A nanobody against a DUF302 domain-containing protein from Thermoplasmatales

A leucine on the target's C-terminal helix lies in the middle of this site, with charged side chains around it and an N-terminal strand alongside. The target is a DUF302 domain-containing protein from unclassified Thermoplasmatales, and the binder is a 123-residue nanobody. Every structure and binding effect described here is computed, and none is measured.

Target sequence: MPDGLYYREFASPFEKVLEDVKSKLVDSGFTVFAVIDHRKAAASVGMDMFPATVIIFGNPAGGTNLMKESPTMAIDMPSRILVLGNGATKVFFNKMEYVKERHSPGEKSEIGSKFDLKVIGLLESLA

Starting nanobody: QVQLVESGGGLVQAGGSLRLSCAASESILNYKVMGWFRQAPGPEREFVATILTKQPITYYRNSVKGRFTISRDNAKNTVYLQMNNMKPEDTAVYYCAAFLDYETVYDGDGAYWGQGTQVTVSS

Computed backbone of the complex, before any changes:
């Protein structure tokens, strides 16, 4: 397991999990900025790919404060969730505390871990 | 209601080590997050370390990263805090906590607390 990832496996099919995650993020007050469909991108150049979709999401209020303290954070923001359909459906979350450590080692704020626990709680609430 | 009992506190010289234990009266899997907090003289408990009960995910206060390690033994319903390279500023009463909710961990809402164990680091 790569460093900095949260992971959960789901029994539901890929398309249901993808929609549930997107809906739950919006219902929880996050903005979904982009959805990157790697399978669709592969198909556009004639290549096969398992389902792999990245949801780029965040909360501008919290994100702005982090970027003002460490401007290079902007290269790694906003946050990302991967929904993966290679076998069982899996959801990966790119933890903000890990990303923060890259840009601001020794930073004292709990903003990253608070954000991570909110997203983990949201993902754990899915059936 | 869970009962949490801390042990392993005491006096240690600066640079030394202590291991705290927190025994839970029921399965720690009934909770989302277990954690260690501490209170030096002053009004507020401060976050030290947290661990999720169902995933190997931990978070640490920055001043203890690399020195302290939180771990758990789900079969024994016990959470540990290994404290190495201790400093006088680590002197505090250390509390074990159990949380039913991820979002309130740092606010203390909905937490179940132990009685605390005194840790004193002499210079």
């Amino acid at each position: 397991m790569p460093d900095g990832l949260y992971y959960r496996e789901f029994a539901s099919p890929f398309e249901k999990v993808l929609e549930d995650v997107k809906s739950k993020l919006v219902d929880s007050g996050f903005t979904v900025f982009a959805v990157i469909d790697h399978r669709k991108a592969a198909a556009s150049v004639g290549m096969d790919m398992f389902p792999a979709t990245v949801i780029i999401f965040g909360n501008p209020a919290g994100g702005t404060n982090l970027m003002k303290e460490s401007p290079t954070m902007a290269i790694d923001m906003p946050s990302r969730i991967l929904v993966l359909g290679n076998g069982a459906t899996k959801v990966f979350f790119n933890k903000m505390e890990y990303v923060k450590e890259r840009h601001s080692p020794g930073e004292k704020s709990e903003i990253g871990s608070k954000f991570d626990l909110k997203v983990i709680g949201l993902l754990e609430s899915l059936a | 209601q869970v009962q949490l009992v801390e042990s392993g506190g005491g006096l240690v010289q600066a640079g030394g080590s202590l291991r705290l234990s927190c025994a839970a009266s029921e399965s720690i899997l009934n909770y989302k997050v277990m954690g260690w907090f501490r209170q030096a003289p002053g009004p507020e408990r401060e976050f030290v370390a947290t661990i999720l009960t169902k995933q190997p995910i931990t978070y640490y206060r920055n001043s203890v990263k690399g020195r302290f390690t939180i771990s758990r033994d789900n079969a024994k319903n016990t959470v540990y805090l290994q404290m190495n390279n201790m400093k006088p500023e680590d002197t505090a009463v250390y509390y074990c906590a159990a949380f039913l909710d991820y979002e309130t961990v740092y606010d203390g809402d909905g937490a179940y607390w132990g009685q605390g164990t005194q840790v004193t680091v002499s210079s």

Numbering runs sequentially along each chain. The leucine is target Leu117, initially touched by the nanobody's Tyr59 in CDR2 and its Tyr102, Val105 and Tyr106 in CDR3. Each variant is built on the parent, meaning the best design so far.

Variant 1. It seems that p.Asp107Ser, when placed in the parent, is inconsequential for predicted binding. This CDR3 aspartate only grazes target Lys114, and serine makes no persistent contact. The acid apparently contributes little in this pose, and the parent stays.

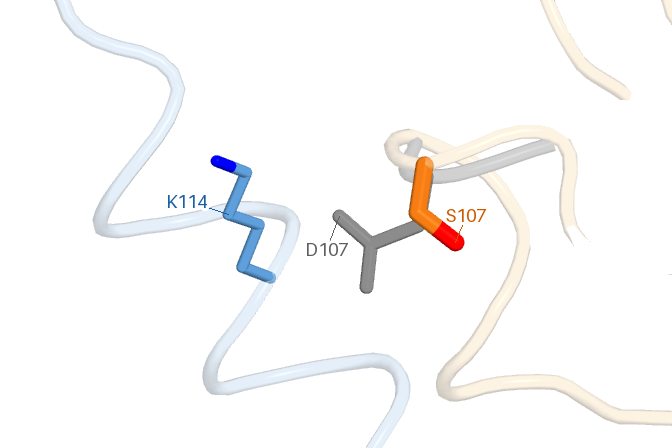
The p.Asp107Ser mutation beside target Lys114, with the old side chain in gray, the new one in orange and target residues in blue. Each close-up shows one of several predicted models, with close polar atoms joined by dashes; some don't hold up in repeat predictions, and the text doesn't count them.

Variant 2. Computed against the parent, p.Tyr106Arg with p.Asp107Asn is strongly negative for binding. Tyr106 lies against target Glu110, Ser113, Lys114 and Leu117 and hydrogen-bonds to Ser113. The variant cannot be placed reliably, so there are no new contacts to read. Adding a positive charge and removing a negative one near Lys114 could be repulsive, but the two mutations cannot be separated. Neither is kept.

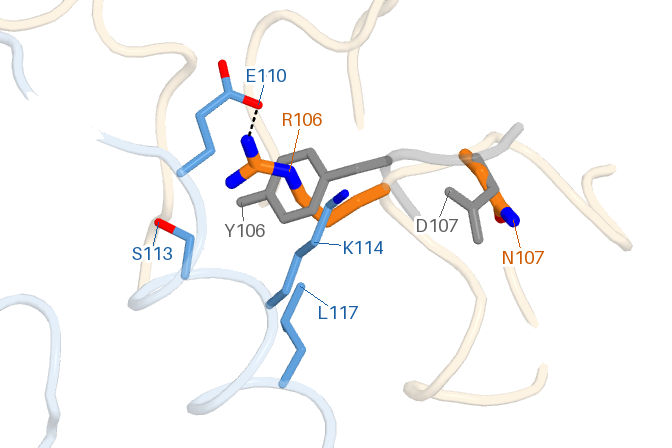
The p.Tyr106Arg and p.Asp107Asn mutations with target Glu110, Ser113, Lys114 and Leu117.

Variant 3. With p.Gln55Arg and p.Leu100Ser in place, predicted binding is stronger than for the parent. In CDR2, Gln55 simply rests on target Tyr6. Arginine hydrogen-bonds to Tyr6 and the Tyr7 backbone, lies along Arg8 and forms a salt bridge with Glu124, so its long side chain links the target's strand and helix. Nearby contacts shift too, with the nanobody's Phe47 reaching Leu117 and its Tyr59 reaching Ile120. CDR3 position 100 has no lasting target contact as either residue, which makes arginine the likelier cause, though it is not tested alone. This variant becomes the parent.

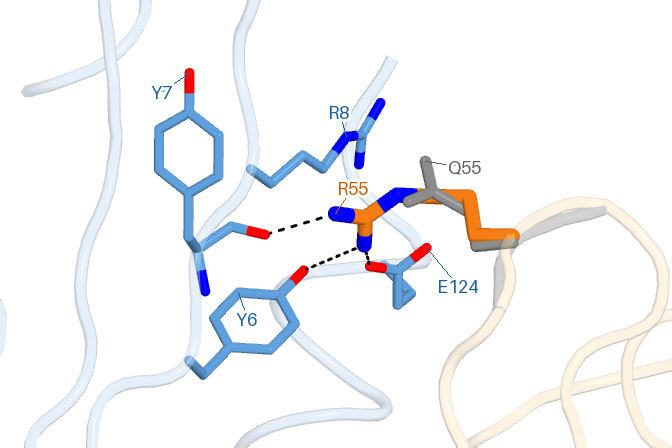
The p.Gln55Arg mutation with target Tyr6, Tyr7, Arg8 and Glu124, the old binder superposed on the new pose.

Variant 4. In comparison to the parent, the binder carrying p.Tyr106Leu shows a loss of predicted affinity. Leucine touches the same target residues as tyrosine: Ser113, Lys114 and Leu117. However, the nanobody's Phe47 and Tyr59 both leave Leu117, suggesting that the substitution disturbs how neighboring side chains sit on the helix. Tyr106 stays.

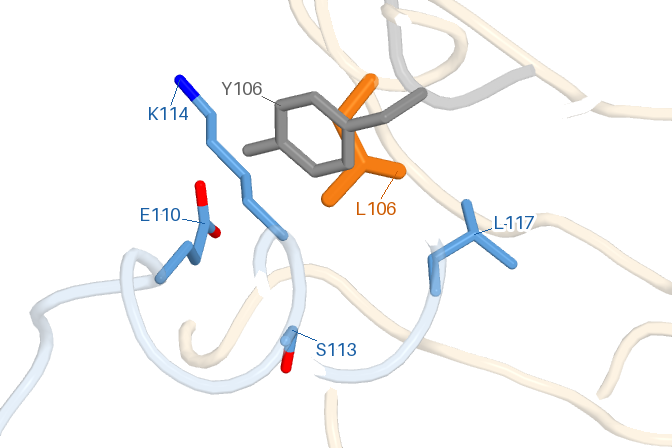
The p.Tyr106Leu mutation with target Glu110, Ser113, Lys114 and Leu117.

Variant 5. The pair p.Tyr59Thr and p.Tyr102Thr appears unfavorable to predicted binding. Tyr59 spans target Ser113, Asp116, Leu117 and Ile120 and hydrogen-bonds to Asp116, whereas the short threonine reaches only Ser113. At position 102, tyrosine covers target Gly121, Glu124 and Ser125, while threonine sits by Leu117 and Gly121. Losing broad rings from the helix surface plausibly explains the cost, although each one's share is unknown. Both tyrosines are retained.

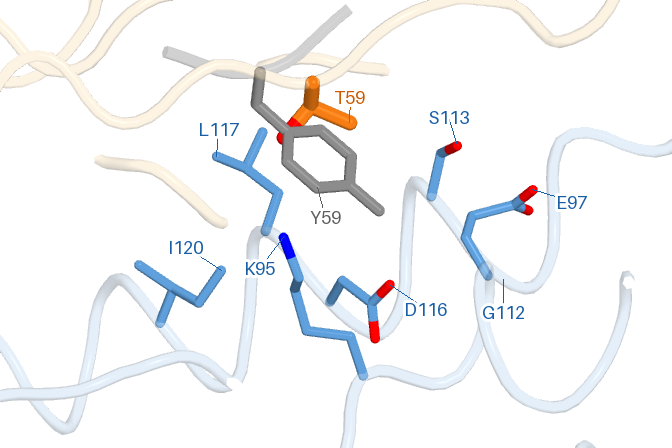
The p.Tyr59Thr mutation with the target surface around Ser113, Asp116, Leu117 and Ile120.

Variant 6. For p.Leu52Trp with p.Arg55Lys, the computed effect on binding is strongly negative. Tryptophan in CDR2 adds target Leu117 to leucine's contact with Glu124. Lysine keeps the Glu124 salt bridge, but loses arginine's hydrogen bonds to the strand and puts its positive charge near target Arg8. The nanobody's Tyr59 also loses its bond to Asp116. Either a bulky indole or the missing guanidinium could be responsible, and the parent stands.

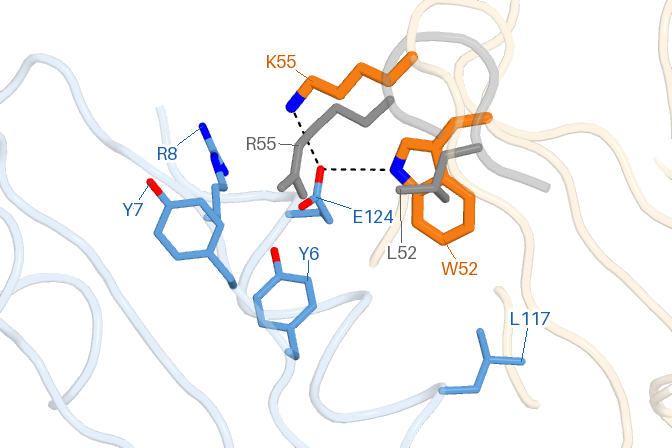
The p.Arg55Lys and p.Leu52Trp mutations with target Tyr6, Tyr7, Arg8, Leu117 and Glu124.

Variant 7. With p.Tyr106Phe in place, modelled binding is much weaker than for the parent. The ring still meets target Ser113, Lys114 and Leu117, but elsewhere Phe47 leaves Leu117, Leu52 leaves Glu124 and Tyr59 loses its hydrogen bond to Asp116. Tyr106 shows no hydrogen bond to the target in this parent, so its own contacts do not explain why removing the hydroxyl costs so much. The mutation is dropped.

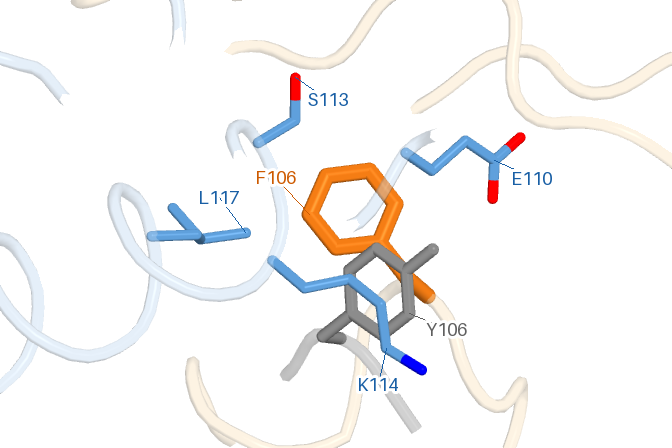
The p.Tyr106Phe mutation with target Glu110, Ser113, Lys114 and Leu117.

Variant 8. Relative to the parent, the binder carrying p.Tyr106Phe and p.Asp107Ser shows lower predicted affinity. Phenylalanine keeps tyrosine's contacts and adds target Glu110, while the nanobody's Phe47 again leaves Leu117. In this parent Asp107 forms a salt bridge with target Lys114, which serine cannot make. Yet the loss is milder than with phenylalanine alone, so that bridge is unlikely to be decisive. The parent is unchanged.

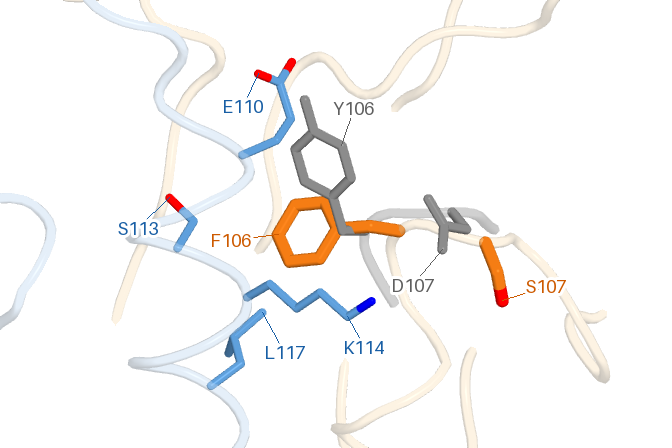
The p.Tyr106Phe and p.Asp107Ser mutations with target Glu110, Ser113, Lys114 and Leu117, the old binder superposed on the new pose.

Variant 9. Placed in the parent, p.Leu52Phe seems favorable to predicted binding. Leucine touches only target Glu124, whereas phenylalanine also reaches Ile120, and the nanobody's Ile57 now meets Glu124 as well. The ring probably covers this nonpolar part of the helix more fully. As the only mutation here it earns the credit, and it is carried forward.

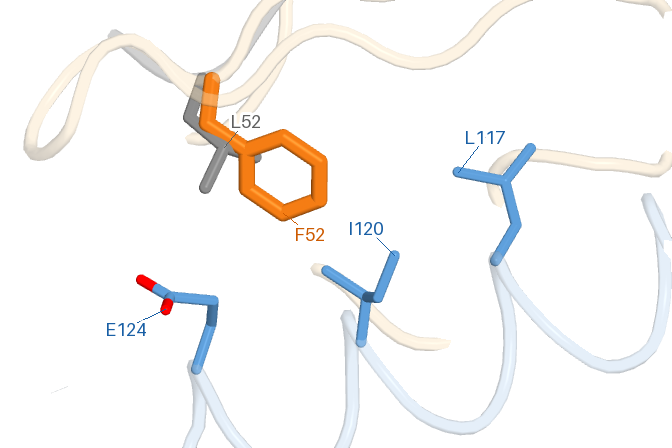
The p.Leu52Phe mutation with target Leu117, Ile120 and Glu124.

Variant 10. Computed against the parent, p.Tyr59Thr with p.Tyr102Arg is markedly negative for binding. No dependable pose emerges, so we can only consider what is removed: the ring and hydroxyl that engage target Asp116, Leu117 and Ile120, and the ring over Gly121, Glu124 and Ser125. As in variant 5, the two tyrosines go together and cannot be weighed separately. Both stay in the parent.

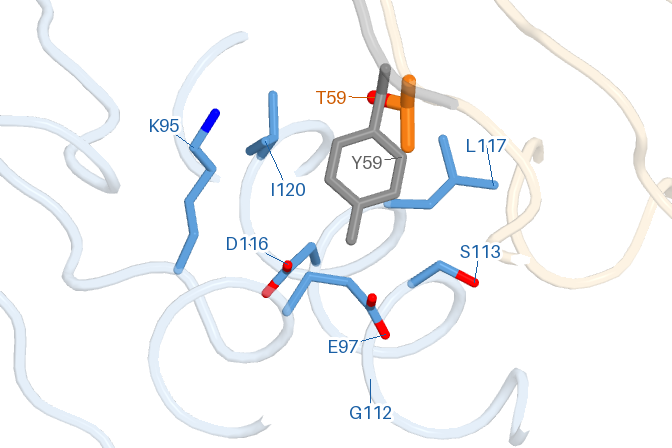
The p.Tyr59Thr mutation with target Ser113, Asp116, Leu117, Ile120 and their neighbors.

Variant 11. With p.Ile57Leu and p.Tyr106Glu in place, binding is predicted to be stronger than for the parent. In CDR2, Leu57 keeps isoleucine's contact with target Glu124 but gives up Tyr6. Glu106 leaves Ser113, stays against Lys114 and Leu117, and forms a salt bridge with Lys118. The nanobody's Phe47 gains Ser113 and Lys114, and its Thr50 gains Leu117. An acid suits these lysines, and the slimmer side chain may let its neighbors approach, but Leu57 could also contribute. Both mutations enter the parent.

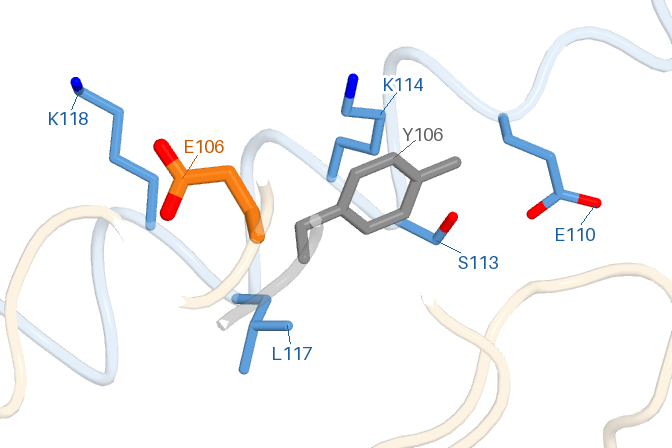
The p.Tyr106Glu mutation with target Glu110, Ser113, Lys114, Leu117 and Lys118.

Variant 12. Compared with the parent, the binder carrying p.Phe52Ile shows a loss of computed affinity. Phe52 now covers target Leu117, Ile120 and Glu124, and isoleucine retains only Glu124. The salt bridge from the nanobody's Glu106 to Lys118 also disappears. As with leucine, a smaller aliphatic side chain seems to cover too little of the hydrophobic patch. Phe52 stays.

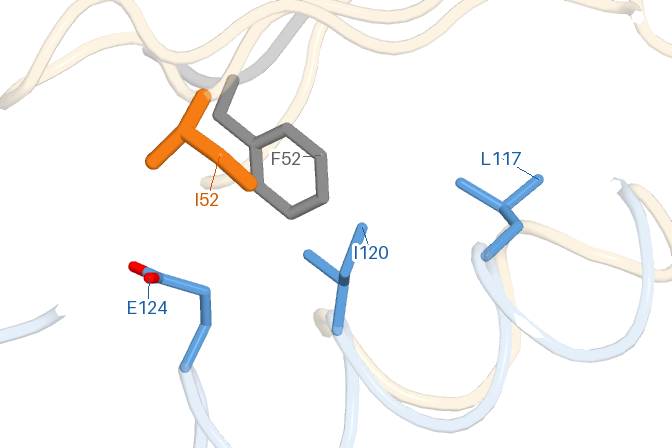
The p.Phe52Ile mutation with target Leu117, Ile120 and Glu124.

Variant 13. Together, p.Asp101Ser and p.Glu106Phe appear highly unfavorable to predicted binding. Phenylalanine touches target Lys114 and Leu117 but gives up the Lys118 salt bridge, and the contacts that Phe47 and Thr50 gained in variant 11 vanish. CDR3 position 101 has no persistent target contact before or after, although it could influence the loop's shape or overall charge. Neither mutation is kept.

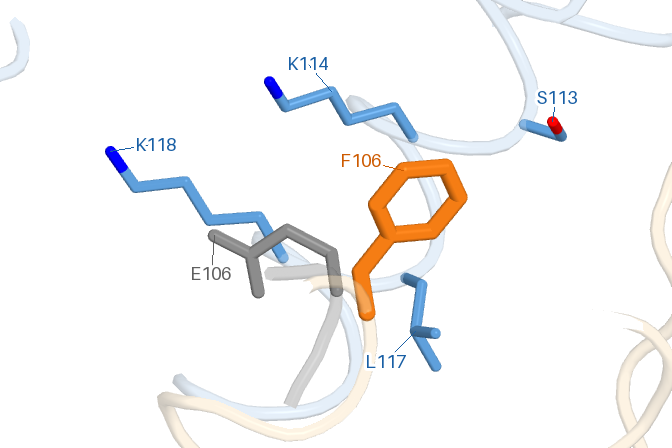
The p.Glu106Phe mutation with target Ser113, Lys114, Leu117 and Lys118.

Variant 14. For p.Tyr59Arg against the parent, the computed outcome is strongly negative for binding. Arginine still touches target Leu117 and Ile120, and replaces the hydrogen bond to Asp116 with a salt bridge. However, it loses Ser113 and brings positive charge near target Lys95, while the nanobody's Thr50 and Phe52 come off Leu117. The bridge apparently cannot make up for the likely repulsion and poorer packing. Tyr59 is retained.

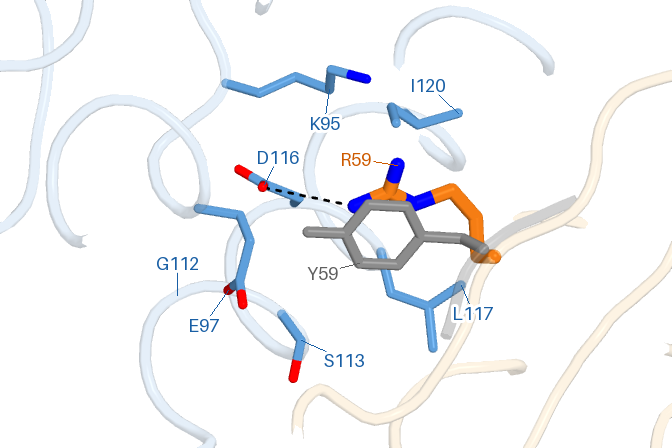
The p.Tyr59Arg mutation with target Lys95, Ser113, Asp116, Leu117, Ile120 and their neighbors.

Variant 15. With p.Pro56Gly and p.Glu106Phe in place, predicted binding is about the same as for the parent. CDR2 position 56 has no lasting target contact as either residue. Phenylalanine again forfeits Lys118, but now meets Glu110 and Ser113 as well as Lys114 and Leu117, and the nanobody's Arg55 and Leu57 return to target Tyr6. A more flexible glycine might let CDR2 compensate, or p.Asp101Ser may have caused much of the loss in variant 13. Either way, the Lys118 bridge looks dispensable in some backgrounds. The parent stays.

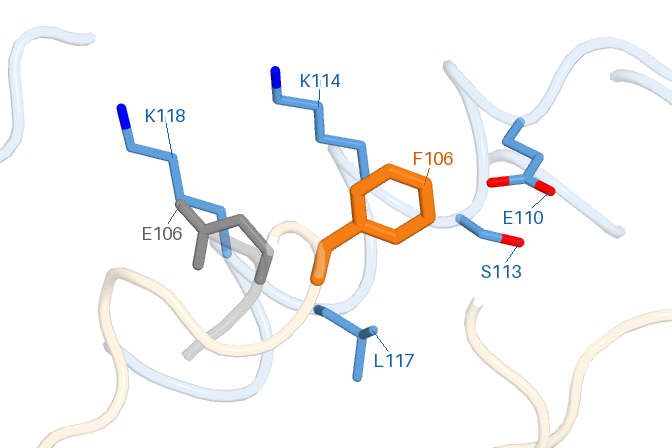
The p.Glu106Phe mutation with target Glu110, Ser113, Lys114, Leu117 and Lys118.

The best design overall is variant 11, which carries p.Leu52Phe, p.Gln55Arg, p.Ile57Leu, p.Leu100Ser and p.Tyr106Glu. Its interface is modelled with confidence, and it is predicted to bind far better than the starting nanobody.

Final nanobody: QVQLVESGGGLVQAGGSLRLSCAASESILNYKVMGWFRQAPGPEREFVATIFTKRPLTYYRNSVKGRFTISRDNAKNTVYLQMNNMKPEDTAVYYCAAFSDYETVEDGDGAYWGQGTQVTVSS

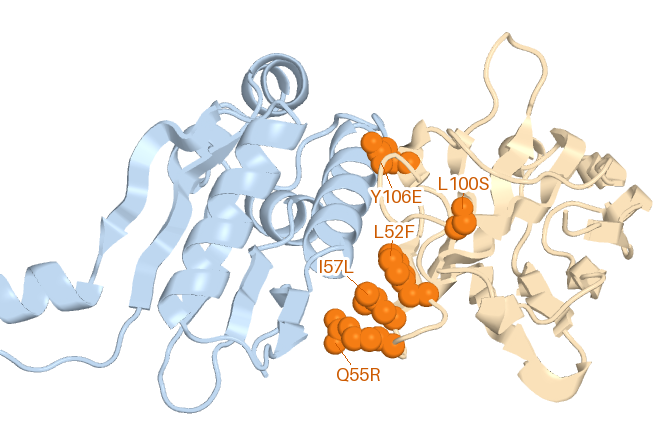
The final complex, with the target in pale blue, the binder in pale orange and the side chains that differ from the start as orange spheres.

The predictions favor a binder that covers target Leu117 and Ile120 with aromatic rings, here Phe47, Phe52 and Tyr59, supported by Thr50 and Val105. The clearest single-mutation evidence is for phenylalanine over leucine or isoleucine at 52, and for tyrosine over arginine at 59, where a neutral side chain can bond to Asp116 near Lys95. Tyr102 extends the coverage along the helix, though it is never tested alone.

Around that center, the favored design pairs opposite charges: Arg55 with target Glu124 while also bonding to the strand, Glu106 with Lys118, Asp107 with Lys114, Glu103 with Lys24, and Arg61 with Glu110. Support is best, though indirect, for arginine at 55 and glutamate at 106, while Asp107 looks replaceable. The predictions argue against shrinking the central rings, bringing positive charge toward target Lys95 or Lys114, and combining Trp52 with Lys55. A purely hydrophobic residue at 106 usually fares worse, and at best matches the parent.